Mutating a minibinder against CcmA

The target is cell shape determination protein CcmA from Bacteria division WOR-3.

Target sequence: MAKNRSESKLDTVIGPDTTIKGDIRIAGSLRLDGQVEGKIDAGETFLAGPKSFLKGELHCRDAVIAGRVEADVFAKETVELQTGSQVFGNINCKGLIIQKDSFFEGSCSMSKGQEDVAQSG

Starting binder sequence: SKEEEKKIMKIMQKLIKFHAKYRKYIPKLILNEGSGEIDIPMPAKEDLKNNPKFRKELKELLEETAKIAKEAGNKELYEDMLEKIKEVEQ

A model of the two together, with the target as the first chain:
């Protein structure tokens, strides 16, 4: 029995009128309601609201996506595509939940904790 | 095995595309490689009855998944798929 649970700490909320071009690194969880073009690295949960837009690359532990994501997604655990979401790109995760009326166009790779970025050989 | 892993990922891609095509009828799709879980909660009986093309394609995917599960020795997934195939046939 696990003796504790890591709680997601919401470090940052990017509001609906915010546009960011660049790379963002957050130790805990991030809620995106605006627009980001670039790389997001969240240590815990990435939450994309229904009007959000991400273009680029996402690294996180878990992702819950209700908005539009045009990105390669690298989640250590679970990705959930909520109703109304639109995702274009490749998803790497351990578990994928696709809700009713979500849209995903791309590929999903599932690996058990090994990094798939192989050194060139 | 690596070949079995490739077959499983291939069926998962097919299920993802199937969900995209029929997303209004499928309550959700759960895919988890760590646990070996592939779960497609059964659609409403009315949707299966009223949409024979959807019903036929669902049955074919369940049969393909069952075959791969049997070849991979995944008894739990195999038995779950057989039960769902019987439900679709009713």
């Amino acid at each position: 029995m696990a003796k504790n649970r890591s709680e997601s700490k919401l470090d940052t909320v990017i509001g609906p009128d915010t546009t960011i071009k660049g790379d963002i690194r957050i130790a805990g969880s991030l809620r995106l309601d605006g627009q980001v073009e670039g790389k997001i690295d969240a240590g815990e949960t990435f939450l994309a609201g229904p009007k959000s837009f991400l273009k680029g690359e996402l690294h996180c532990r878990d992702a819950v996506i209700a908005g539009r994501v045009e990105a390669d997604v690298f989640a250590k655990e679970t990705v959930e595509l909520q109703t109304g979401s639109q995702v274009f790109g490749n998803i790497n995760c351990k578990g994928l939940i696709i809700q009713k009326d979500s849209f995903f166009e791309g590929s999903c790779s599932m690996s058990k904790g090994q990094e798939d970025v192989a050194q060139s050989g | 095995s690596k070949e079995e892993e490739k077959k499983i990922m291939k069926i998962m891609q097919k299920l993802i595309k199937f969900h995209a095509k029929y997303r209004k009828y499928i309550p959700k799709l759960i895919l988890n490689e760590g646990s070996g879980e592939i779960d497609i909660p059964m659609p409403a009986k009315e949707d299966l009855k009223n949409n024979p093309k959807f019903r036929k394609e669902l049955k074919e995917l369940l049969e393909e998944t069952a075959k791969i599960a049997k070849e991979a020795g995944n008894k739990e997934l195999y038995e779950d798929m057989l039960e769902k195939i019987k439900e679709v046939e009713q």

Every structure and outcome here reflects a computational model's view of the interface, not a laboratory measurement.

The first mutant is L31M/E33I. Binder L31, in a strand, and E33, in the following loop, form backbone hydrogen bonds with target L96 and K94 respectively, and both rest against target M110. The predicted interface is likely worse than that of the starting design, which remains the running best. The model cannot place the mutant reliably. The fit around target M110 may be disturbed, but neither mutation can be blamed alone.

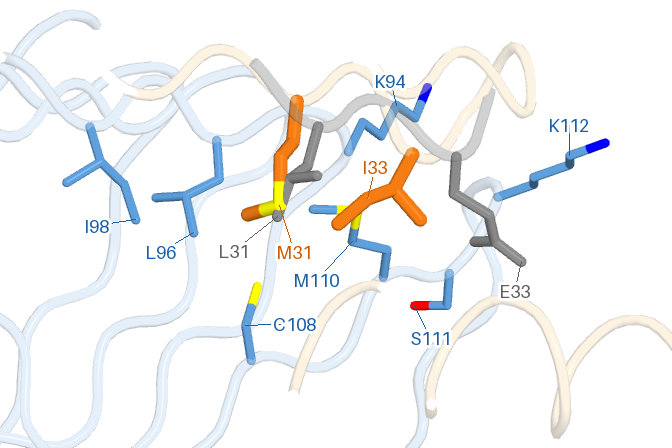
L31M/E33I overlaid on the earlier pose near target K94, L96 and M110, with old side chains gray, new ones orange and target residues blue. These views use one predicted model apiece and draw its polar contacts as dashes; some don't hold up in repeat predictions, and the text doesn't count them.

K24→H changes a binder loop lysine that only grazes target K100 and D101. The model expects binding to rise sharply, and H24 is carried forward. The histidine hydrogen-bonds to target D101. Elsewhere, binder M9 gains contact with target M110, while binder N32 leaves target G95. A shorter, less flexible side chain may present its donor to the aspartate more precisely, while bringing less positive charge near target K100.

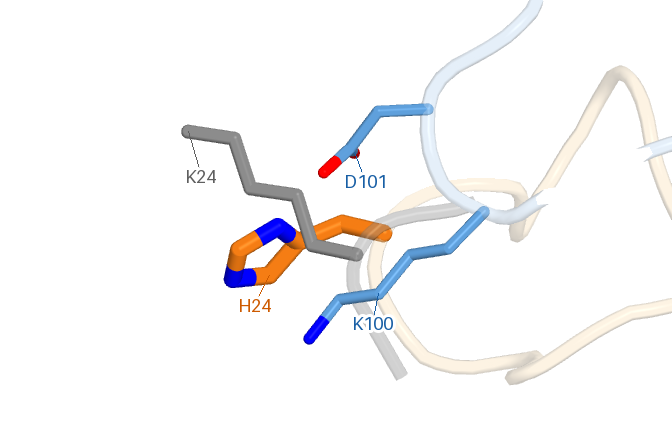
K24→H beside target K100 and D101.

Q13→S shortens a glutamine in the binder's first helix that hydrogen-bonds to the backbone of target C108. Predicted affinity is far lower than for the running best. Serine makes no lasting target contact, and binder M9 loses a contact with target S109. Although it can form hydrogen bonds, serine is probably too small to span this gap.

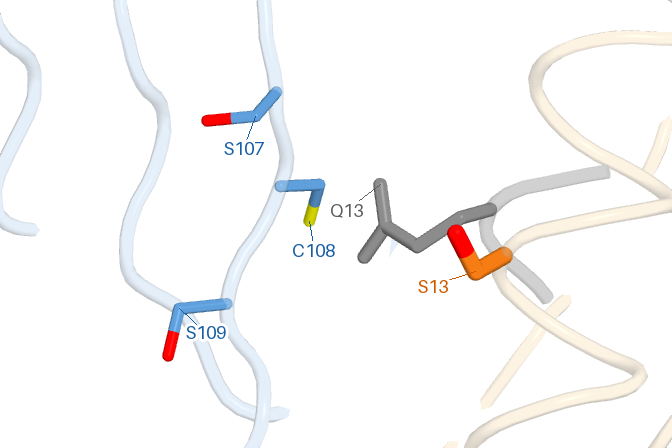
Q13→S beside target S107, C108 and S109.

E5→D/Q13→R replaces the same glutamine, the partner of target C108, along with binder E5, a helix residue with no persistent target contact. The expected affinity trails that of the running best by a wide margin. Neither new residue engages the target, and binder M9 again parts from target S109. Arginine may be too long to fit against the target backbone, though the aspartate could contribute to the loss.

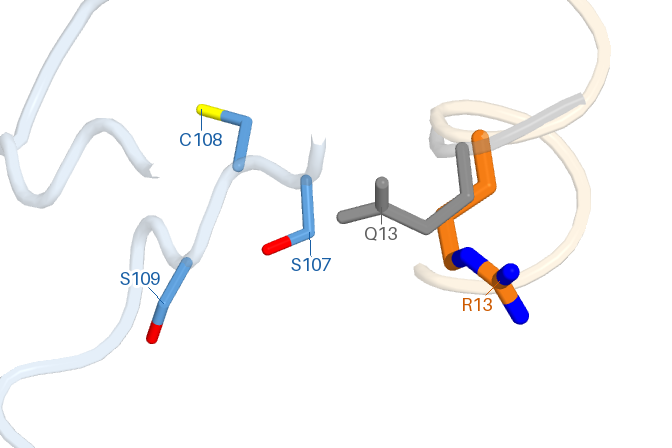
Q13→R beside target S107, C108 and S109.

H19→Y alters a first-helix histidine that lies against target I98 and hydrogen-bonds to the backbone of target Q99. The modelled interface is likely much worse than that of the running best. No dependable binding arrangement emerges, so the new contacts are unknown. A site that accommodates histidine's compact ring may lack room for a larger ring tipped with a hydroxyl.

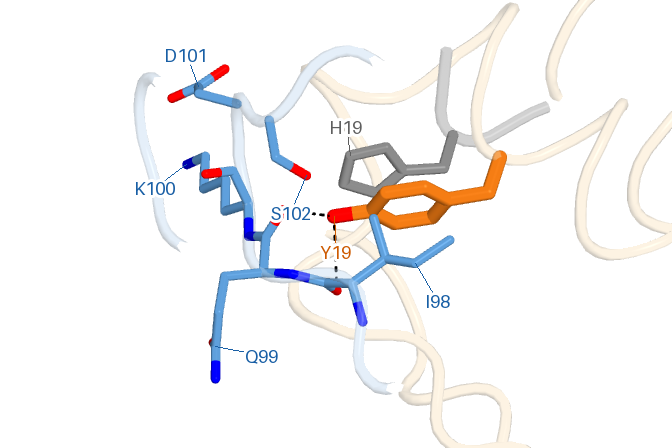
H19→Y with target residues I98 through S102.

M12→L exchanges one hydrophobic residue for another where the binder's first helix meets target M110. The model expects binding to fall steeply. Leucine still touches target M110, and binder K28 picks up target I97, but binder I16 loses target I98. Perhaps the branched leucine seats the helix differently from flexible methionine, disturbing the packing one turn away.

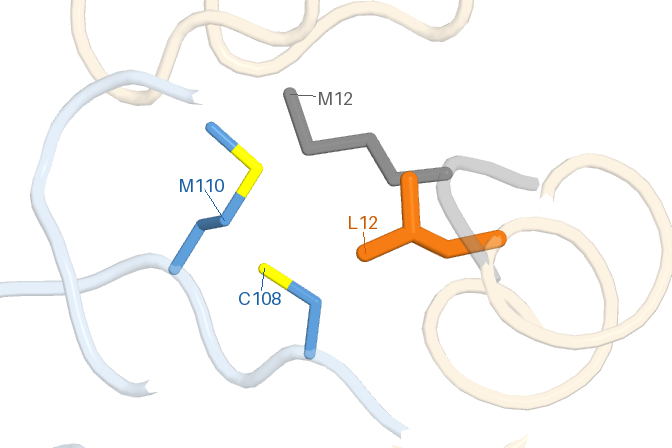
M12→L beside target C108 and M110.

H19→F returns to the binder histidine that touches target I98 and bonds to the backbone of target Q99. Computed affinity is lower than for the running best. Phenylalanine lies against both target residues but makes no hydrogen bond, and binder M9 loses target S109. Taken with the tyrosine mutant, this suggests that an aromatic ring is not enough: its size and the placement of its polar atoms seem to matter.

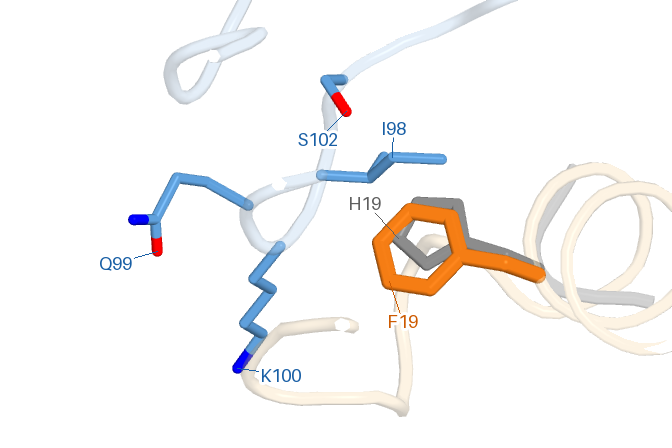
H19→F beside target I98, Q99, K100 and S102.

E33→K reverses the charge of the binder loop residue that pairs with the backbone of target K94 and touches target M110. The predicted affinity roughly equals that of the running best, so E33 stays. Lysine keeps both contacts and adds a hydrogen bond to the backbone of target M110, while binder N32 regains target G95. Charge seems to matter little here, and an extra hydrogen bond need not bring a net gain.

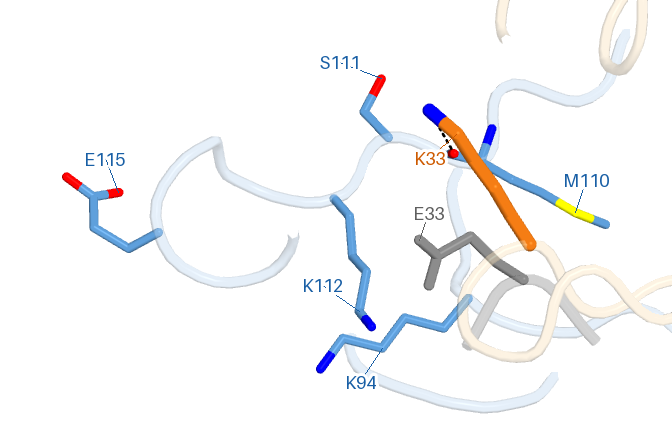
E33→K with target K94, M110, S111 and K112.

K2→L/L29→D combines a helix position that has no regular target contact with a binder strand leucine that both pairs with the backbone of target I98 and packs against it. The predicted interface is likely worse than that of the running best. The binder docks differently, with its D29 touching target Q82 and hydrogen-bonding to target T83, and its L2 brushing target D11. The cost of burying a charge beside target I98 plausibly drives the move, although the two mutations are not separated.

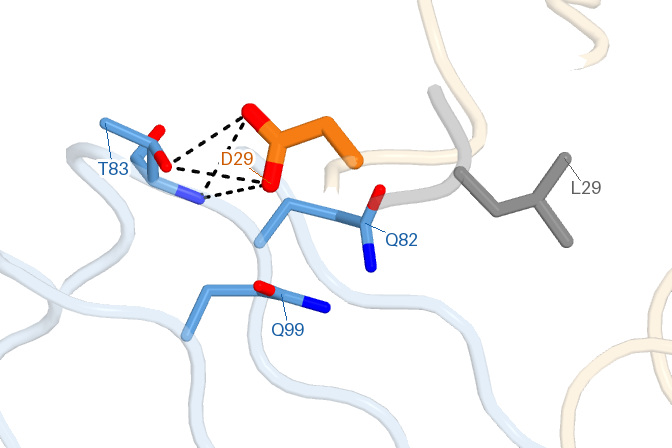
L29→D near target Q82, T83 and Q99, with the earlier binder overlaid on the mutant's pose.

I26→V trims a binder loop residue that only skims target K100. The model expects binding to hold, and the running best is unchanged. Valine makes the same glancing contact, while binder K28 and N32 gain target I97 and G95 respectively. The missing carbon probably contributes little at so peripheral a position.

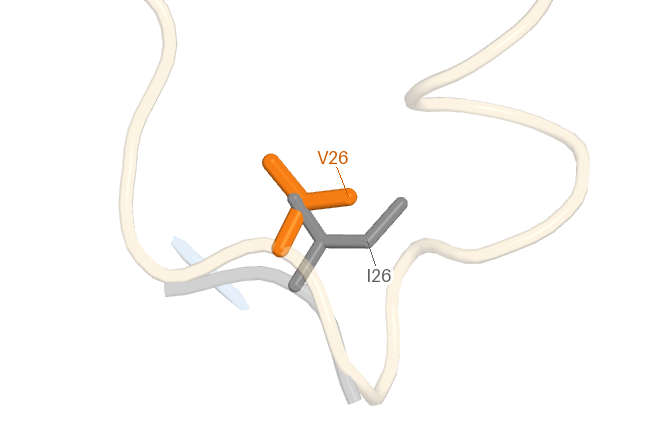
I26→V, with no target residue near enough to be drawn.

E33→M puts an uncharged side chain at the binder position that pairs with target K94 and leans on target M110. Predicted affinity is higher than for the running best, and M33 is kept alongside H24. Methionine preserves both contacts and also reaches target S111. Binder E5 gains a salt bridge to target K112, and binder K28 and N32 meet target I97 and G95. Since glutamate and lysine perform alike here, the benefit probably comes from a flexible, nonpolar side chain settling against target M110.

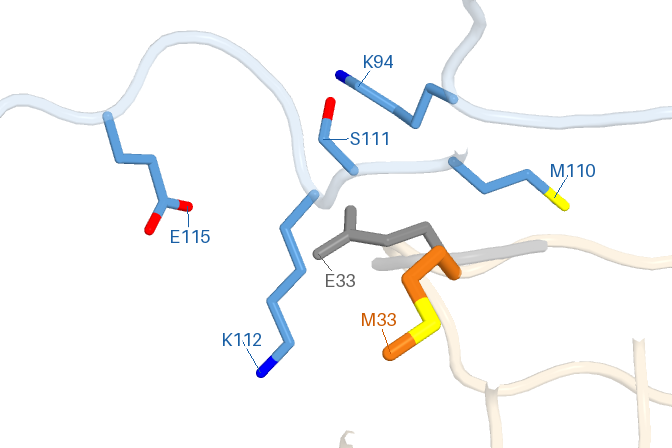
E33→M with target K94, M110, S111 and K112.

A20→E/M33→F changes a binder helix alanine that lightly touches target F104, together with the methionine that contacts target K94, M110 and S111. The computed affinity falls far behind that of the running best. The model finds no convincing placement for this mutant. Glutamate may bring charge too close to target F104, or the rigid phenylalanine may not fit where methionine can bend; either could be responsible.

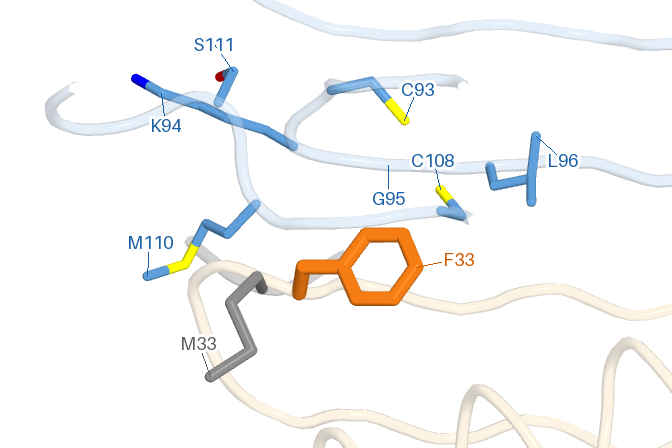
M33→F with target K94, L96, C108 and M110.

G34→S/P41→E alters two binder loop residues. G34 makes fleeting contact with target K94, S111 and K112, and P41 has no stable target partner. The predicted interface is likely far better than that of the running best, and both mutations are carried forward. Serine settles against target K94 and K112, glutamate has no lasting target contact, and binder K28 loses target Q99. The serine's contacts are tempting as an explanation, but a double mutant cannot assign the credit.

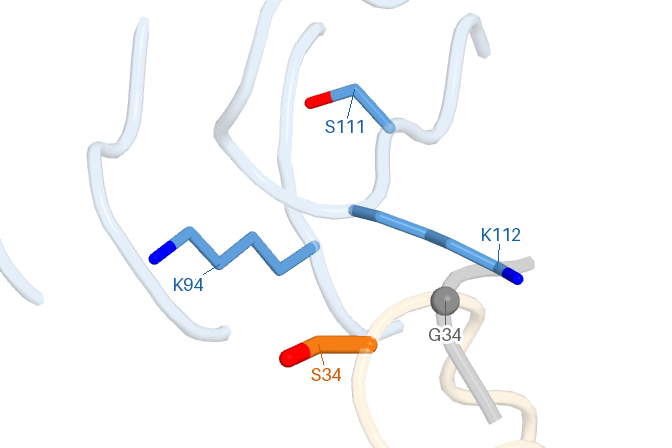
G34→S beside target K94, S111 and K112.

L29→E replaces the binder strand leucine that meets target I98 through both backbone and side chain. The model expects a large drop in binding and cannot settle on a bound structure. Glutamate could in principle make the same backbone hydrogen bond, so the likely problem is its charged side chain facing a hydrophobic surface. This agrees with the mutant containing aspartate here.

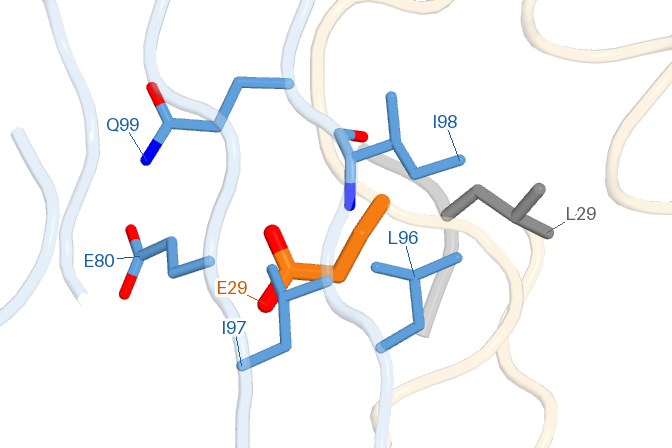
L29→E overlaid on the earlier pose near target L96, I97, I98 and Q99.

M9→L/N32→H changes a binder helix methionine lying on target M110 and a strand asparagine lying on target G95. Modelled affinity is lower than for the running best. Leucine scarcely reaches target M110. Histidine touches target G95 and K94, while binder S34 loses its contact with that lysine. Looser hydrophobic packing, crowding by the histidine, or both could explain the decline.

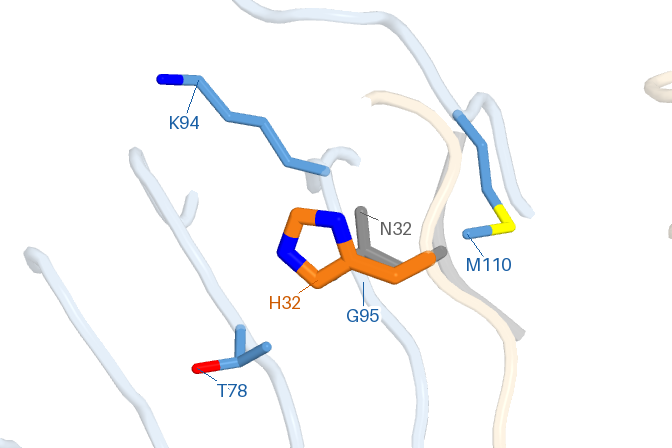
N32→H with target T78, K94, G95 and M110.

I26→M/L29→G changes the binder loop residue that now grazes target Q99 and K100, plus the leucine paired with target I98. The expected affinity is far below that of the running best, and no trustworthy docking is found. Glycine removes the side chain and tends to loosen a strand. That would fit the other losses involving binder position 29, although the methionine's part is unresolved.

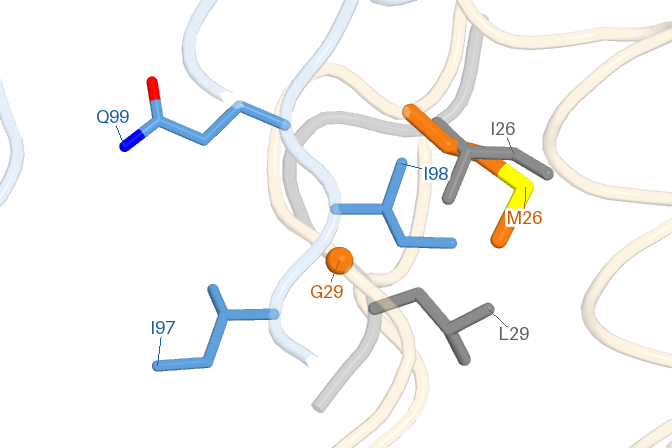
I26→M/L29→G overlaid on the earlier pose near target I97, I98 and Q99.

S34→G removes the binder serine that rests against target K94 and K112, leaving binder E41 in place. The predicted interface is likely on a par with that of the running best, which keeps S34. Glycine again only brushes target K94, S111 and K112. The serine's contacts therefore look dispensable, pointing to P41→E as the source of the earlier gain. Target contacts do not explain that effect; replacing proline may change the shape of the binder's loop.

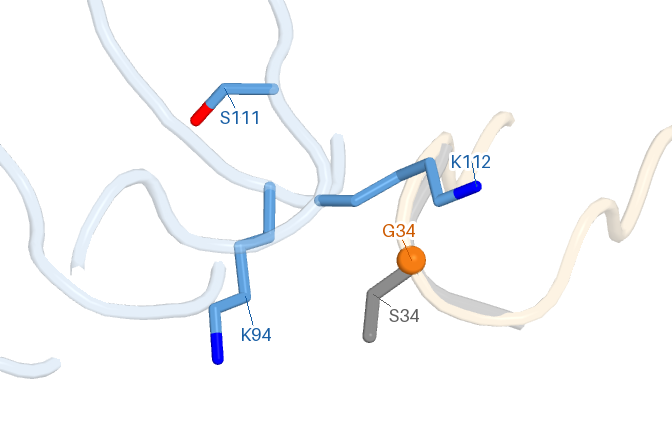
S34→G beside target K94, S111 and K112.

Q13→N shortens by one carbon the binder side chain that bonds to the backbone of target C108. The model expects binding to stay about level, and Q13 is retained. Asparagine makes only faint contact with target C108, but binder K28 regains target Q99 and binder S34 hydrogen-bonds to the backbone of target K112. Loss of the glutamine's bond is thus not always costly. An amide may suit the space better than serine or arginine, or the mutations adopted since those mutants may cushion the change.

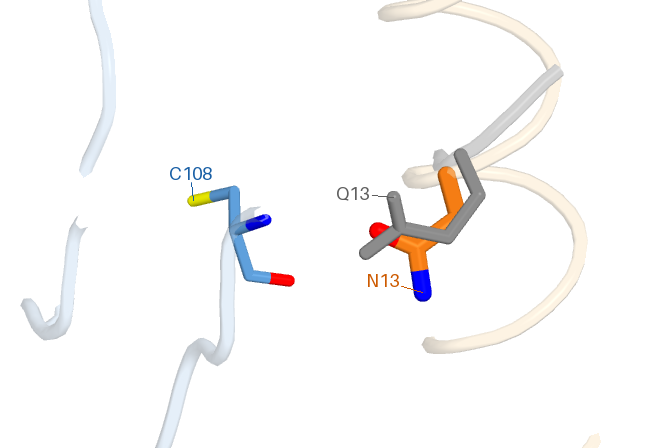
Q13→N beside target C108.

R23→A truncates a binder loop arginine that shares a backbone hydrogen bond with target D101 and lies against target D101 and F103. Predicted affinity is similar to that of the running best, so R23 stays. Alanine loses the packing but keeps the hydrogen bond, suggesting that the long side chain adds little.

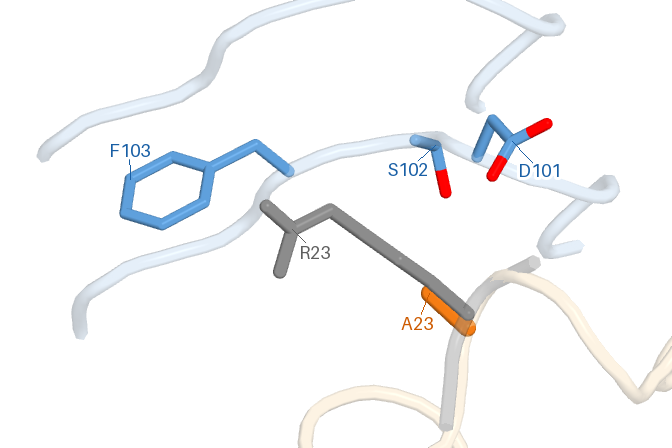
R23→A beside target D101, S102 and F103.

The best design overall carries K24→H/E33→M/G34→S/P41→E. Its interface is modelled with confidence, and it is predicted to bind far better than the starting design.

Final binder sequence: SKEEEKKIMKIMQKLIKFHAKYRHYIPKLILNMSSGEIDIEMPAKEDLKNNPKFRKELKELLEETAKIAKEAGNKELYEDMLEKIKEVEQ

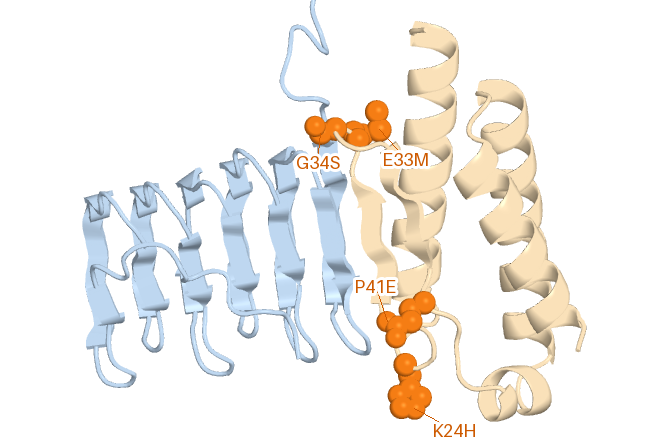
The whole final complex, with the target pale blue, the binder pale orange and side chains that differ from the start as orange spheres.

The predictions favor a binder that pairs its backbone with the target from K94 to D101, using binder positions 23, 27, 29, 31 and 33, and covers the adjoining hydrophobic surface. Binder I16 lies against target L96, I98, F104 and C108, binder L29 covers target I98, and binder M9, M12, L31 and M33 surround target M110. On the binder, flexible methionine is preferred to leucine at 12 and to charged residues at 33, and position 29 appears to need a hydrophobic side chain.

Among the binder's polar residues, the predictions favor histidine at 19 for the backbone of target Q99, histidine at 24 for target D101, and an amide at 13 near target C108. Glutamate seems preferable to proline at binder position 41, despite having no steady target partner, while positions 23, 26 and 34 tolerate the smaller side chains tried. The changes to avoid, on this computed evidence, are an acid or probably glycine at 29, larger rings at 19, leucine at 12, and serine or probably arginine at 13.